# Reading side-chain changes in a minibinder against an IrrE-like protein

The target is an IrrE N-terminal-like domain-containing protein from Brachybacterium: MQQTRNSRGTTPARTTTDLILHAEDMGATVHWALDLPERGRYYPNGVIVIRHGMTERRTVSTLAHELAHHYYGDPLCTPAVNRRAWRWAARLLVGECDYAQAELLDPTPGAIAHHLGVTVDVIHAYQKAA

The starting design is a 74-residue minibinder: MFSFILGSDPKILKFVLEQKAEFAKKSVEEQVKIRLEFSQKVYEKYKGKLTEGERKEQEFVIKRLKEKYEKLKQ

Modelled complex:
Amino acid sequence: MQQTRNSRGTTPARTTTDLILHAEDMGATVHWALDLPERGRYYPNGVIVIRHGMTERRTVSTLAHELAHHYYGDPLCTPAVNRRAWRWAARLLVGECDYAQAELLDPTPGAIAHHLGVTVDVIHAYQKAA
Amino acid sequence: MFSFILGSDPKILKFVLEQKAEFAKKSVEEQVKIRLEFSQKVYEKYKGKLTEGERKEQEFVIKRLKEKYEKLKQ
Repeated sequence: MQQTRNSRGTTPARTTTDLILHAEDMGATVHWALDLPERGRYYPNGVIVIRHGMTERRTVSTLAHELAHHYYGDPLCTPAVNRRAWRWAARLLVGECDYAQAELLDPTPGAIAHHLGVTVDVIHAYQKAA
Repeated sequence: MFSFILGSDPKILKFVLEQKAEFAKKSVEEQVKIRLEFSQKVYEKYKGKLTEGERKEQEFVIKRLKEKYEKLKQ
């Protein structure tokens, strides 16, 4: 089940476990590997592989990005496909109210990303979609 | 942009699309069995090197797959 907004005005940062459950609902599974050169990789049979040793912020953002490839059924990684994946990840991870509150505290994209528990890739995609 | 499977070689793309189609033809039960076996194999290979948090999350995934597989076998 996709969670967009359901708490009093905000949805806090999503955890890795939340994303694993979301992946399960979408028919995808999550795995960790050591020698993965990229942060994450999506295989069209619904397997997602995440690079070992990343922070939760990087893990959650990368996982949401790979789930986007599953959502769209992407067989190719082009710049446009990648941008679409980040936009989808931003919609999944960033609540409008949460973003507005973080922006009021410090409008710097890195600070917003920190406050929302995501990477700056997610914030940049959110801002471009706005 | 570095892509091991997506988009760099037409032969790789064709193989990827064929594998996707073959997997999609399988029953839900067989799909879950394949995912469970893959997850267990990968975890056994890497578990000693994963962080405690990663081990817990991977074990959670495997537990969910086992539960789903058992329900489908009923």

The site spans a target helix bearing Thr17, Ile20 and Glu24, a strand running from Thr29 to Ala33, and loops around Asn45 and His52. The binder meets it mainly through helices 3 and 4. All structures and outcomes here are model predictions, and experiments might show otherwise.

Each design mutates the running best, initially the starting sequence, and is compared with it. Residues below belong to the binder unless marked as the target's.

## Design 1

Ile5 to Leu with Glu57 to Leu ranks higher and becomes the running best. On helix 4, Leu57 gives up glutamate's hydrogen bond to target Thr17 but still lies against target Thr16, Ile20 and Trp32, a plausible setting for a nonpolar side chain. Loop position 5 makes no lasting contact either way. Elsewhere, Lys20 gains a hydrogen bond to the target's Gly73 backbone, and Arg64 reaches target Leu21. Neither mutation can be credited alone.

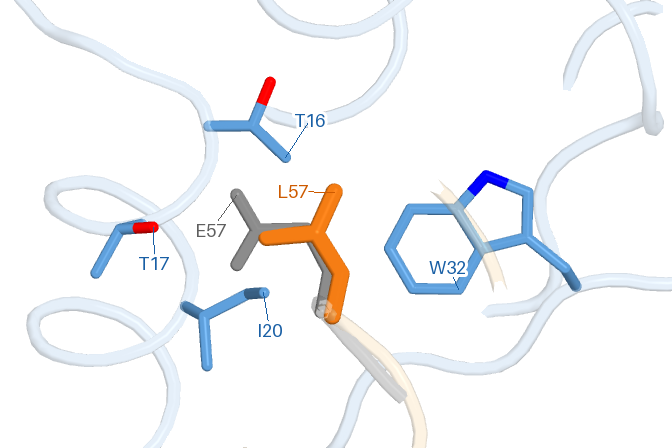
Glu57 to Leu, with the old side chain gray, the new one orange, and target Thr16, Thr17, Ile20 and Trp32 blue. Dashes in these pictures mark polar contacts in a single prediction; only those that persist from model to model count as bonds in the text.

## Design 2

Leu5 to Ile with Lys68 to Arg ranks about level, so design 1 stays. Position 5 remains unengaged, while Arg68 on helix 4 only grazes target Glu24, where lysine had no stable contact. The opposite charges probably meet too loosely to matter.

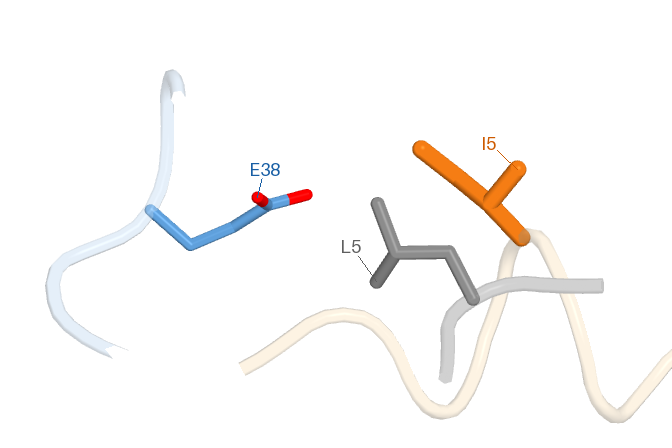
Leu5 to Ile, shown with target Glu38.

## Design 3

Pairing Leu5 to Ile with Val61 to Met ranks far lower. Met61 on helix 4 touches target Ile20 as valine did, but the binder sits differently, with Ile5 now against target Trp32. Since design 2 tolerates Ile5, the longer methionine is the likelier cause.

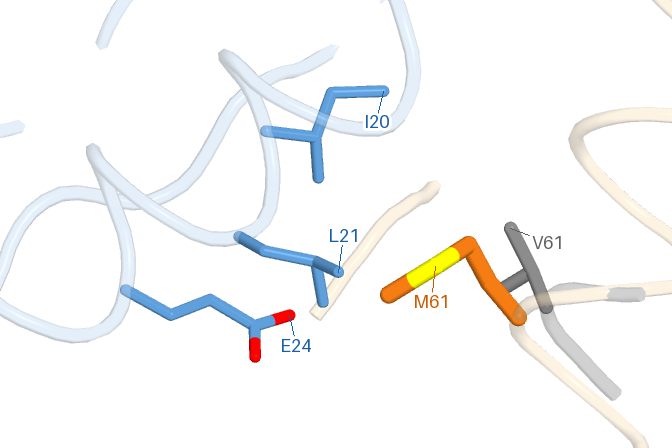
Val61 to Met near target Ile20, Leu21 and Glu24, with the old binder overlaid on the new pose.

## Design 4

Phe2 to Thr and Leu17 to Met leave the ranking essentially unchanged and are not kept. Loop residue Phe2 rests against target Arg39, Thr62, His65 and Trp86, whereas threonine only brushes target Glu38, Arg41, Tyr42 and Cys77. Met17 on helix 1 preserves the contact with target Pro75. The ring's contacts therefore seem dispensable in this pose.

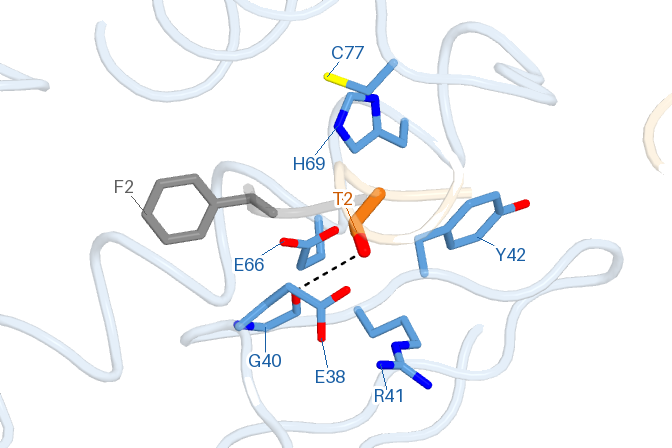
Phe2 to Thr near target Glu38, Arg41, Tyr42 and Cys77, with the old binder overlaid on the new pose.

## Design 5

With Phe23 to Leu and Glu54 to Thr, the design underperforms badly in silico. Position 23 on helix 2 loses target Asn45. On helix 4, Thr54 still hydrogen-bonds to target His52 but, perhaps being too short, loses target Trp32 and the bond to the target's Gly53 backbone. The binder adopts another pose, and either mutation could be responsible.

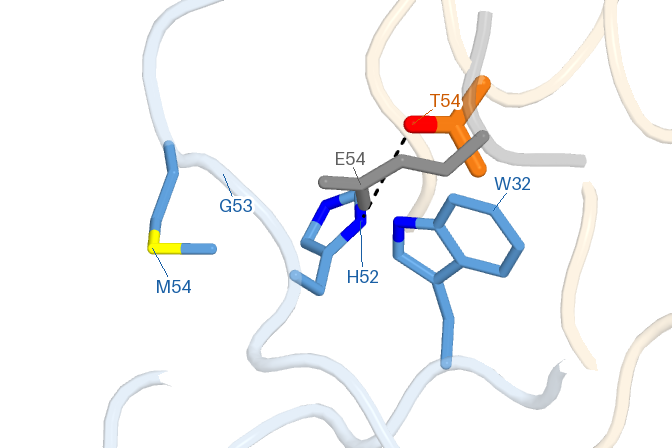
Glu54 to Thr beside target Trp32, His52, Gly53 and Met54.

## Design 6

Phe38 to Tyr plus Leu57 to Trp ranks far lower. Tyr38 on helix 3 keeps target His31 and Val47, while Trp57 keeps target Ile20 and Trp32 and trades target Thr16 for Thr17. Added bulk may explain why the binder shifts, parting Leu17 from target Pro75 and Lys20 from target Pro44 and Gly73.

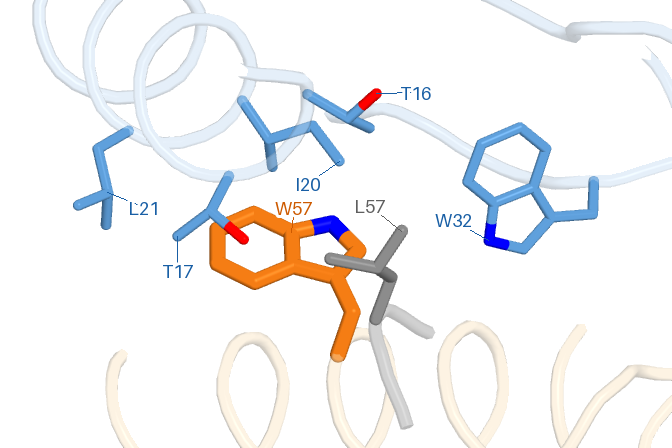
Leu57 to Trp among target Thr16, Thr17, Ile20, Leu21 and Trp32.

## Design 7

Phe2 to Val and Arg35 to Met send the ranking sharply lower, and the binder cannot be placed reliably. Arg35 on helix 3 normally donates hydrogen bonds to the target backbone at Gly27 and Asn45, which methionine's side chain cannot do. Because design 4 tolerates losing Phe2, suspicion falls on position 35.

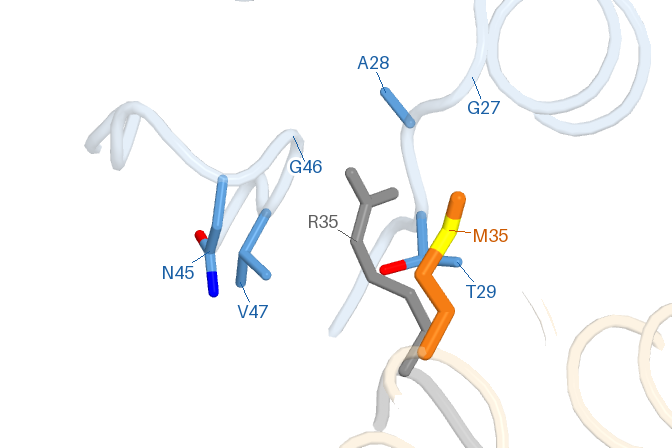
Arg35 to Met near target Gly27, Thr29, Asn45 and Gly46.

## Design 8

Arg35 to Leu with Phe38 to Leu strongly underperforms in silico. Leu35 touches target Thr29 but forms none of arginine's backbone bonds, and Leu38 keeps target Val47 but loses target His31. Val42 now meets that histidine, while Ser39 loses its hydrogen bond to it. Nonpolar character alone appears insufficient along this part of helix 3.

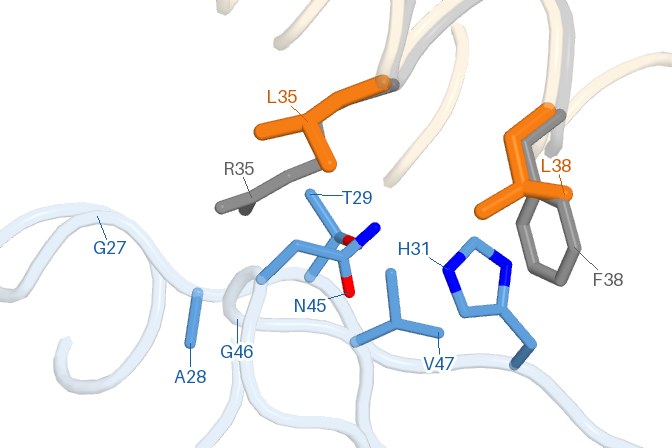
Arg35 to Leu and Phe38 to Leu, facing target Gly27, Thr29, His31, Asn45 and Val47.

## Design 9

Glu18 to Gly with Leu57 to Glu outperforms design 1 in silico and becomes the running best. Glu57 recovers its hydrogen bond to target Thr17. Loop position 18, previously unengaged, now bonds through its backbone to target Asn45, perhaps because glycine allows backbone angles that other residues resist.

The pose shifts too. Phe15 lies against target Asn45 and adds a backbone hydrogen bond to it, and Phe4 meets target Val49. In exchange, Leu13 leaves target Pro75 and Leu76, and Val16 leaves target Pro44. The two mutations' contributions are not separated.

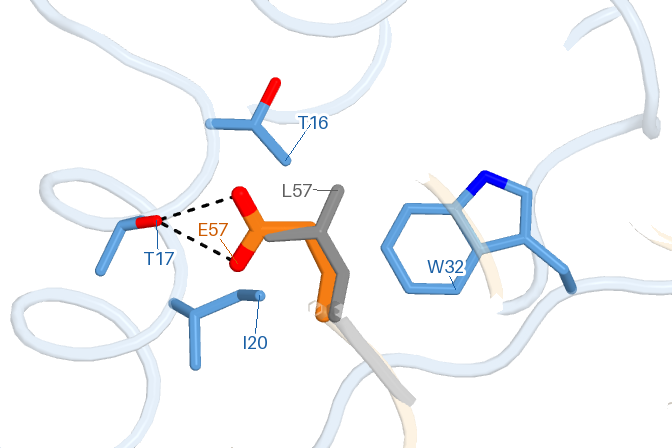
Leu57 to Glu beside target Thr16, Thr17, Ile20 and Trp32.

## Design 10

Phe2 to Gln with Val61 to Arg ranks far lower and yields no dependable pose. In the running best, Phe2 touches target Pro37 and Arg41, and Val61 touches target Ile20. A long, charged side chain plausibly suits that isoleucine poorly, but there are no reliable new contacts to confirm this.

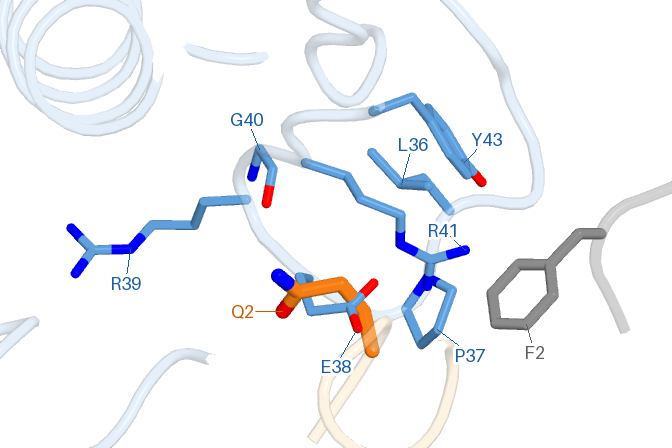
Phe2 to Gln near target Pro37, Arg41 and Tyr43, with the variant overlaid on the earlier pose.

## Design 11

Met1 to His and Val16 to Leu roughly tie with design 9, which stays. His1 skims target Arg41 and Tyr43, where methionine had no lasting contact. On helix 1, Leu16 keeps target Tyr43 and adds target Val47, though Leu17 loses that tyrosine. New contacts need not improve predicted binding.

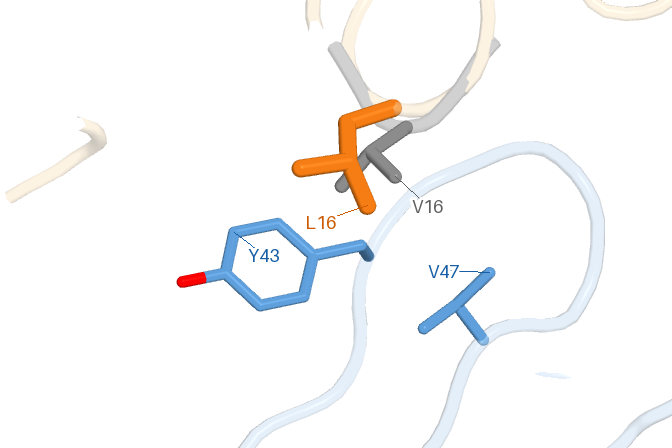
Val16 to Leu beside target Tyr43 and Val47.

## Design 12

Combining Phe38 to Arg and Tyr46 to Phe underperforms heavily in silico. Arg38 still meets target His31 and Val47, but brings charge beside the nonpolar valine. Phe46 on helix 3 stays against target Ala33 and Leu34 but lacks the hydroxyl to bond with target Asp35. The binder shifts, and Phe15 loses its bond to target Asn45. New bonds from Ser3 to target Glu66 and His69 apparently do not compensate.

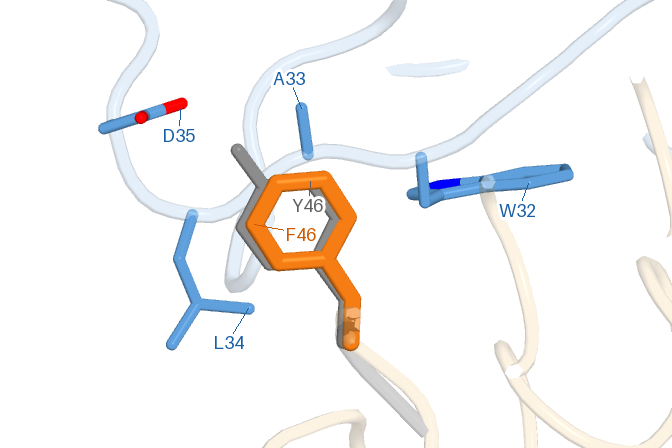
Tyr46 to Phe alongside target Trp32, Ala33, Leu34 and Asp35.

## Design 13

Phe38 to Gln with Val61 to Met ranks much lower. Polar Gln38 loses target His31 and scarcely reaches target Val47. Met61 extends beyond target Ile20 to target Thr29 and Val30, while the binder moves and Phe15 leaves target Asn45. Lost aromatic packing, crowding at position 61, or both could explain the drop.

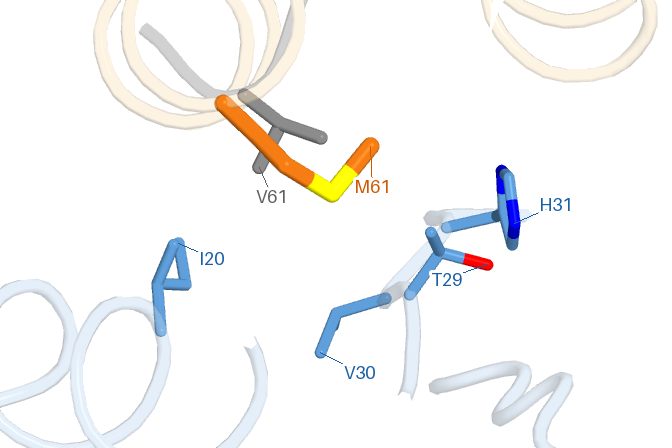
Val61 to Met among target Ile20, Thr29, Val30 and His31.

## Design 14

After Phe23 to Ile and Arg64 to Lys, the design ranks far lower, with its placement uncertain. In the running best, Phe23 rests on target Asn45, while Arg64 lies along target Leu21 and forms a salt bridge with target Glu24. Lysine keeps the charge and isoleucine stays nonpolar, so shape may matter at one or both positions.

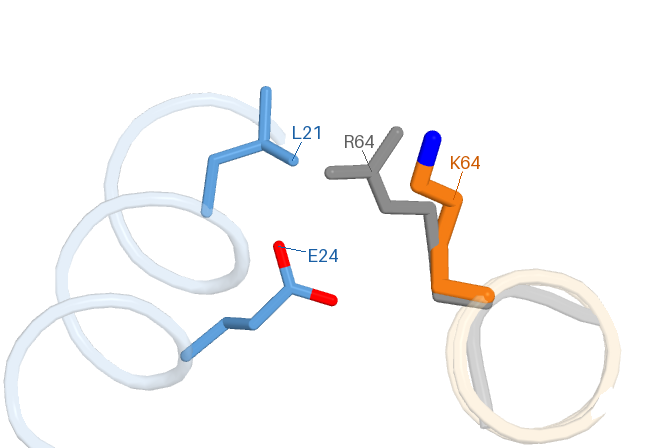
Arg64 to Lys near target Leu21 and Glu24, with the variant overlaid on the earlier pose.

## Design 15

Phe4 to Val plus Phe60 to Ser underperforms in silico by a wide margin. Loop position 4 loses target Tyr43 and Val49, and position 60 on helix 4 loses target Thr17, Ile20 and Leu21. The pose shifts, and the smaller side chains seem unable to cover these largely nonpolar patches.

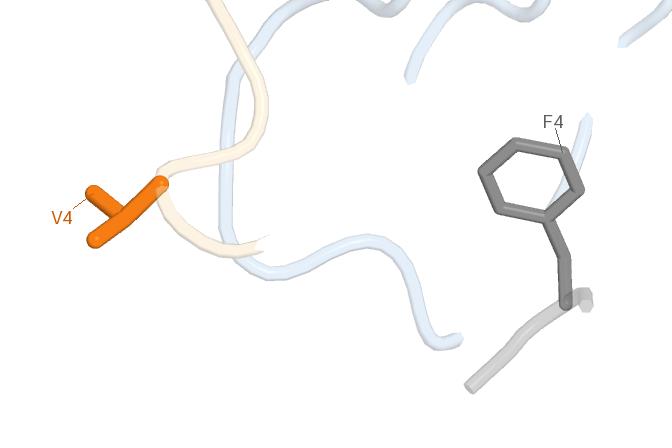
Phe4 to Val, with the old binder overlaid on the new pose and no target residue close enough to draw.

## Design 16

Ser3 to Asp with Val61 to Arg ranks far lower. Loop position 3 loses its hydrogen bond to target Asp35, possibly through repulsion between like charges. Arg61 exchanges target Ile20 for a salt bridge with target Glu24. Meanwhile Arg35, Ser39 and Gln58 lose hydrogen bonds to target Gly46, His31 and Trp32, respectively, which may outweigh the new bridge.

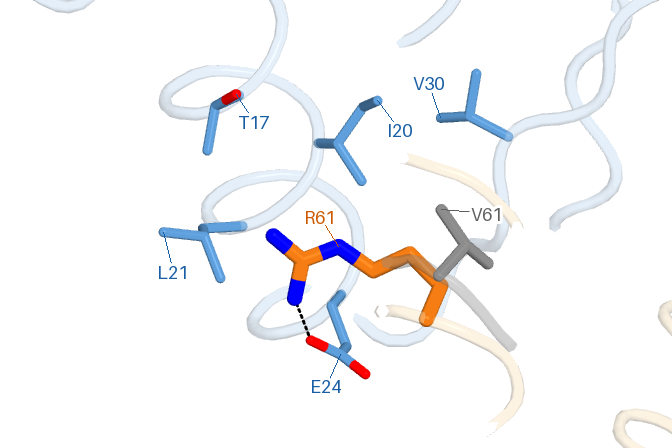
Val61 to Arg among target Thr17, Ile20, Leu21, Glu24 and Val30.

## What the predictions favor

Design 9 is the overall best and ranks far higher than the start, differing from it by Ile5 to Leu and Glu18 to Gly.

Its sequence is: MFSFLLGSDPKILKFVLGQKAEFAKKSVEEQVKIRLEFSQKVYEKYKGKLTEGERKEQEFVIKRLKEKYEKLKQ

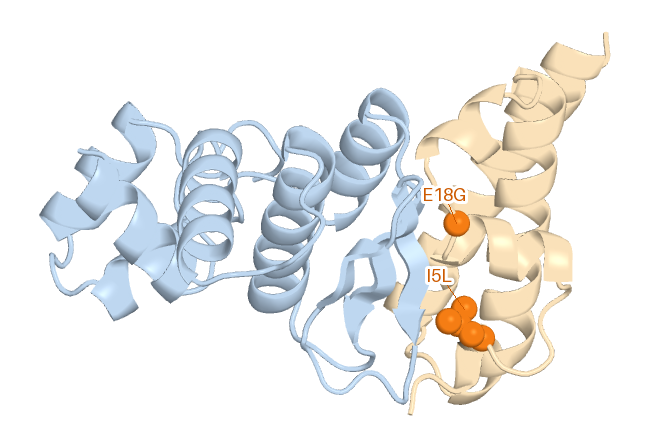
The final complex, with the target pale blue, the binder pale orange, and the changes at positions 5 and 18 as orange spheres.

On helix 4, the predictions favor compact Val61 and aromatic Phe60 against target Ile20, with Arg64 pairing with target Glu24. Glu54 reaches target His52 and Gly53, and Gln58 bonds to the target backbone at Val30 and Trp32. Both glutamate and leucine appear at position 57 in designs that rank higher.

On helix 3, they favor Arg35 as a donor to the target backbone, Phe38 against target His31 and Val47, and hydroxyl groups on Ser39 and Tyr46 for target His31 and Asp35. Around target Asn45, the preferred arrangement combines the Phe23 ring with backbone bonds from Phe15 and Gly18. Positions 1, 5, 16, 17 and 68 appear more forgiving.

Because the mutations come in pairs, advice on any single position is an inference. Within that limit, the predictions argue against long side chains at 61, tryptophan at 57, nonpolar replacements for Arg35, any tested substitute for Phe38, shrinking Phe4 and Phe60, and negative charge beside target Asp35.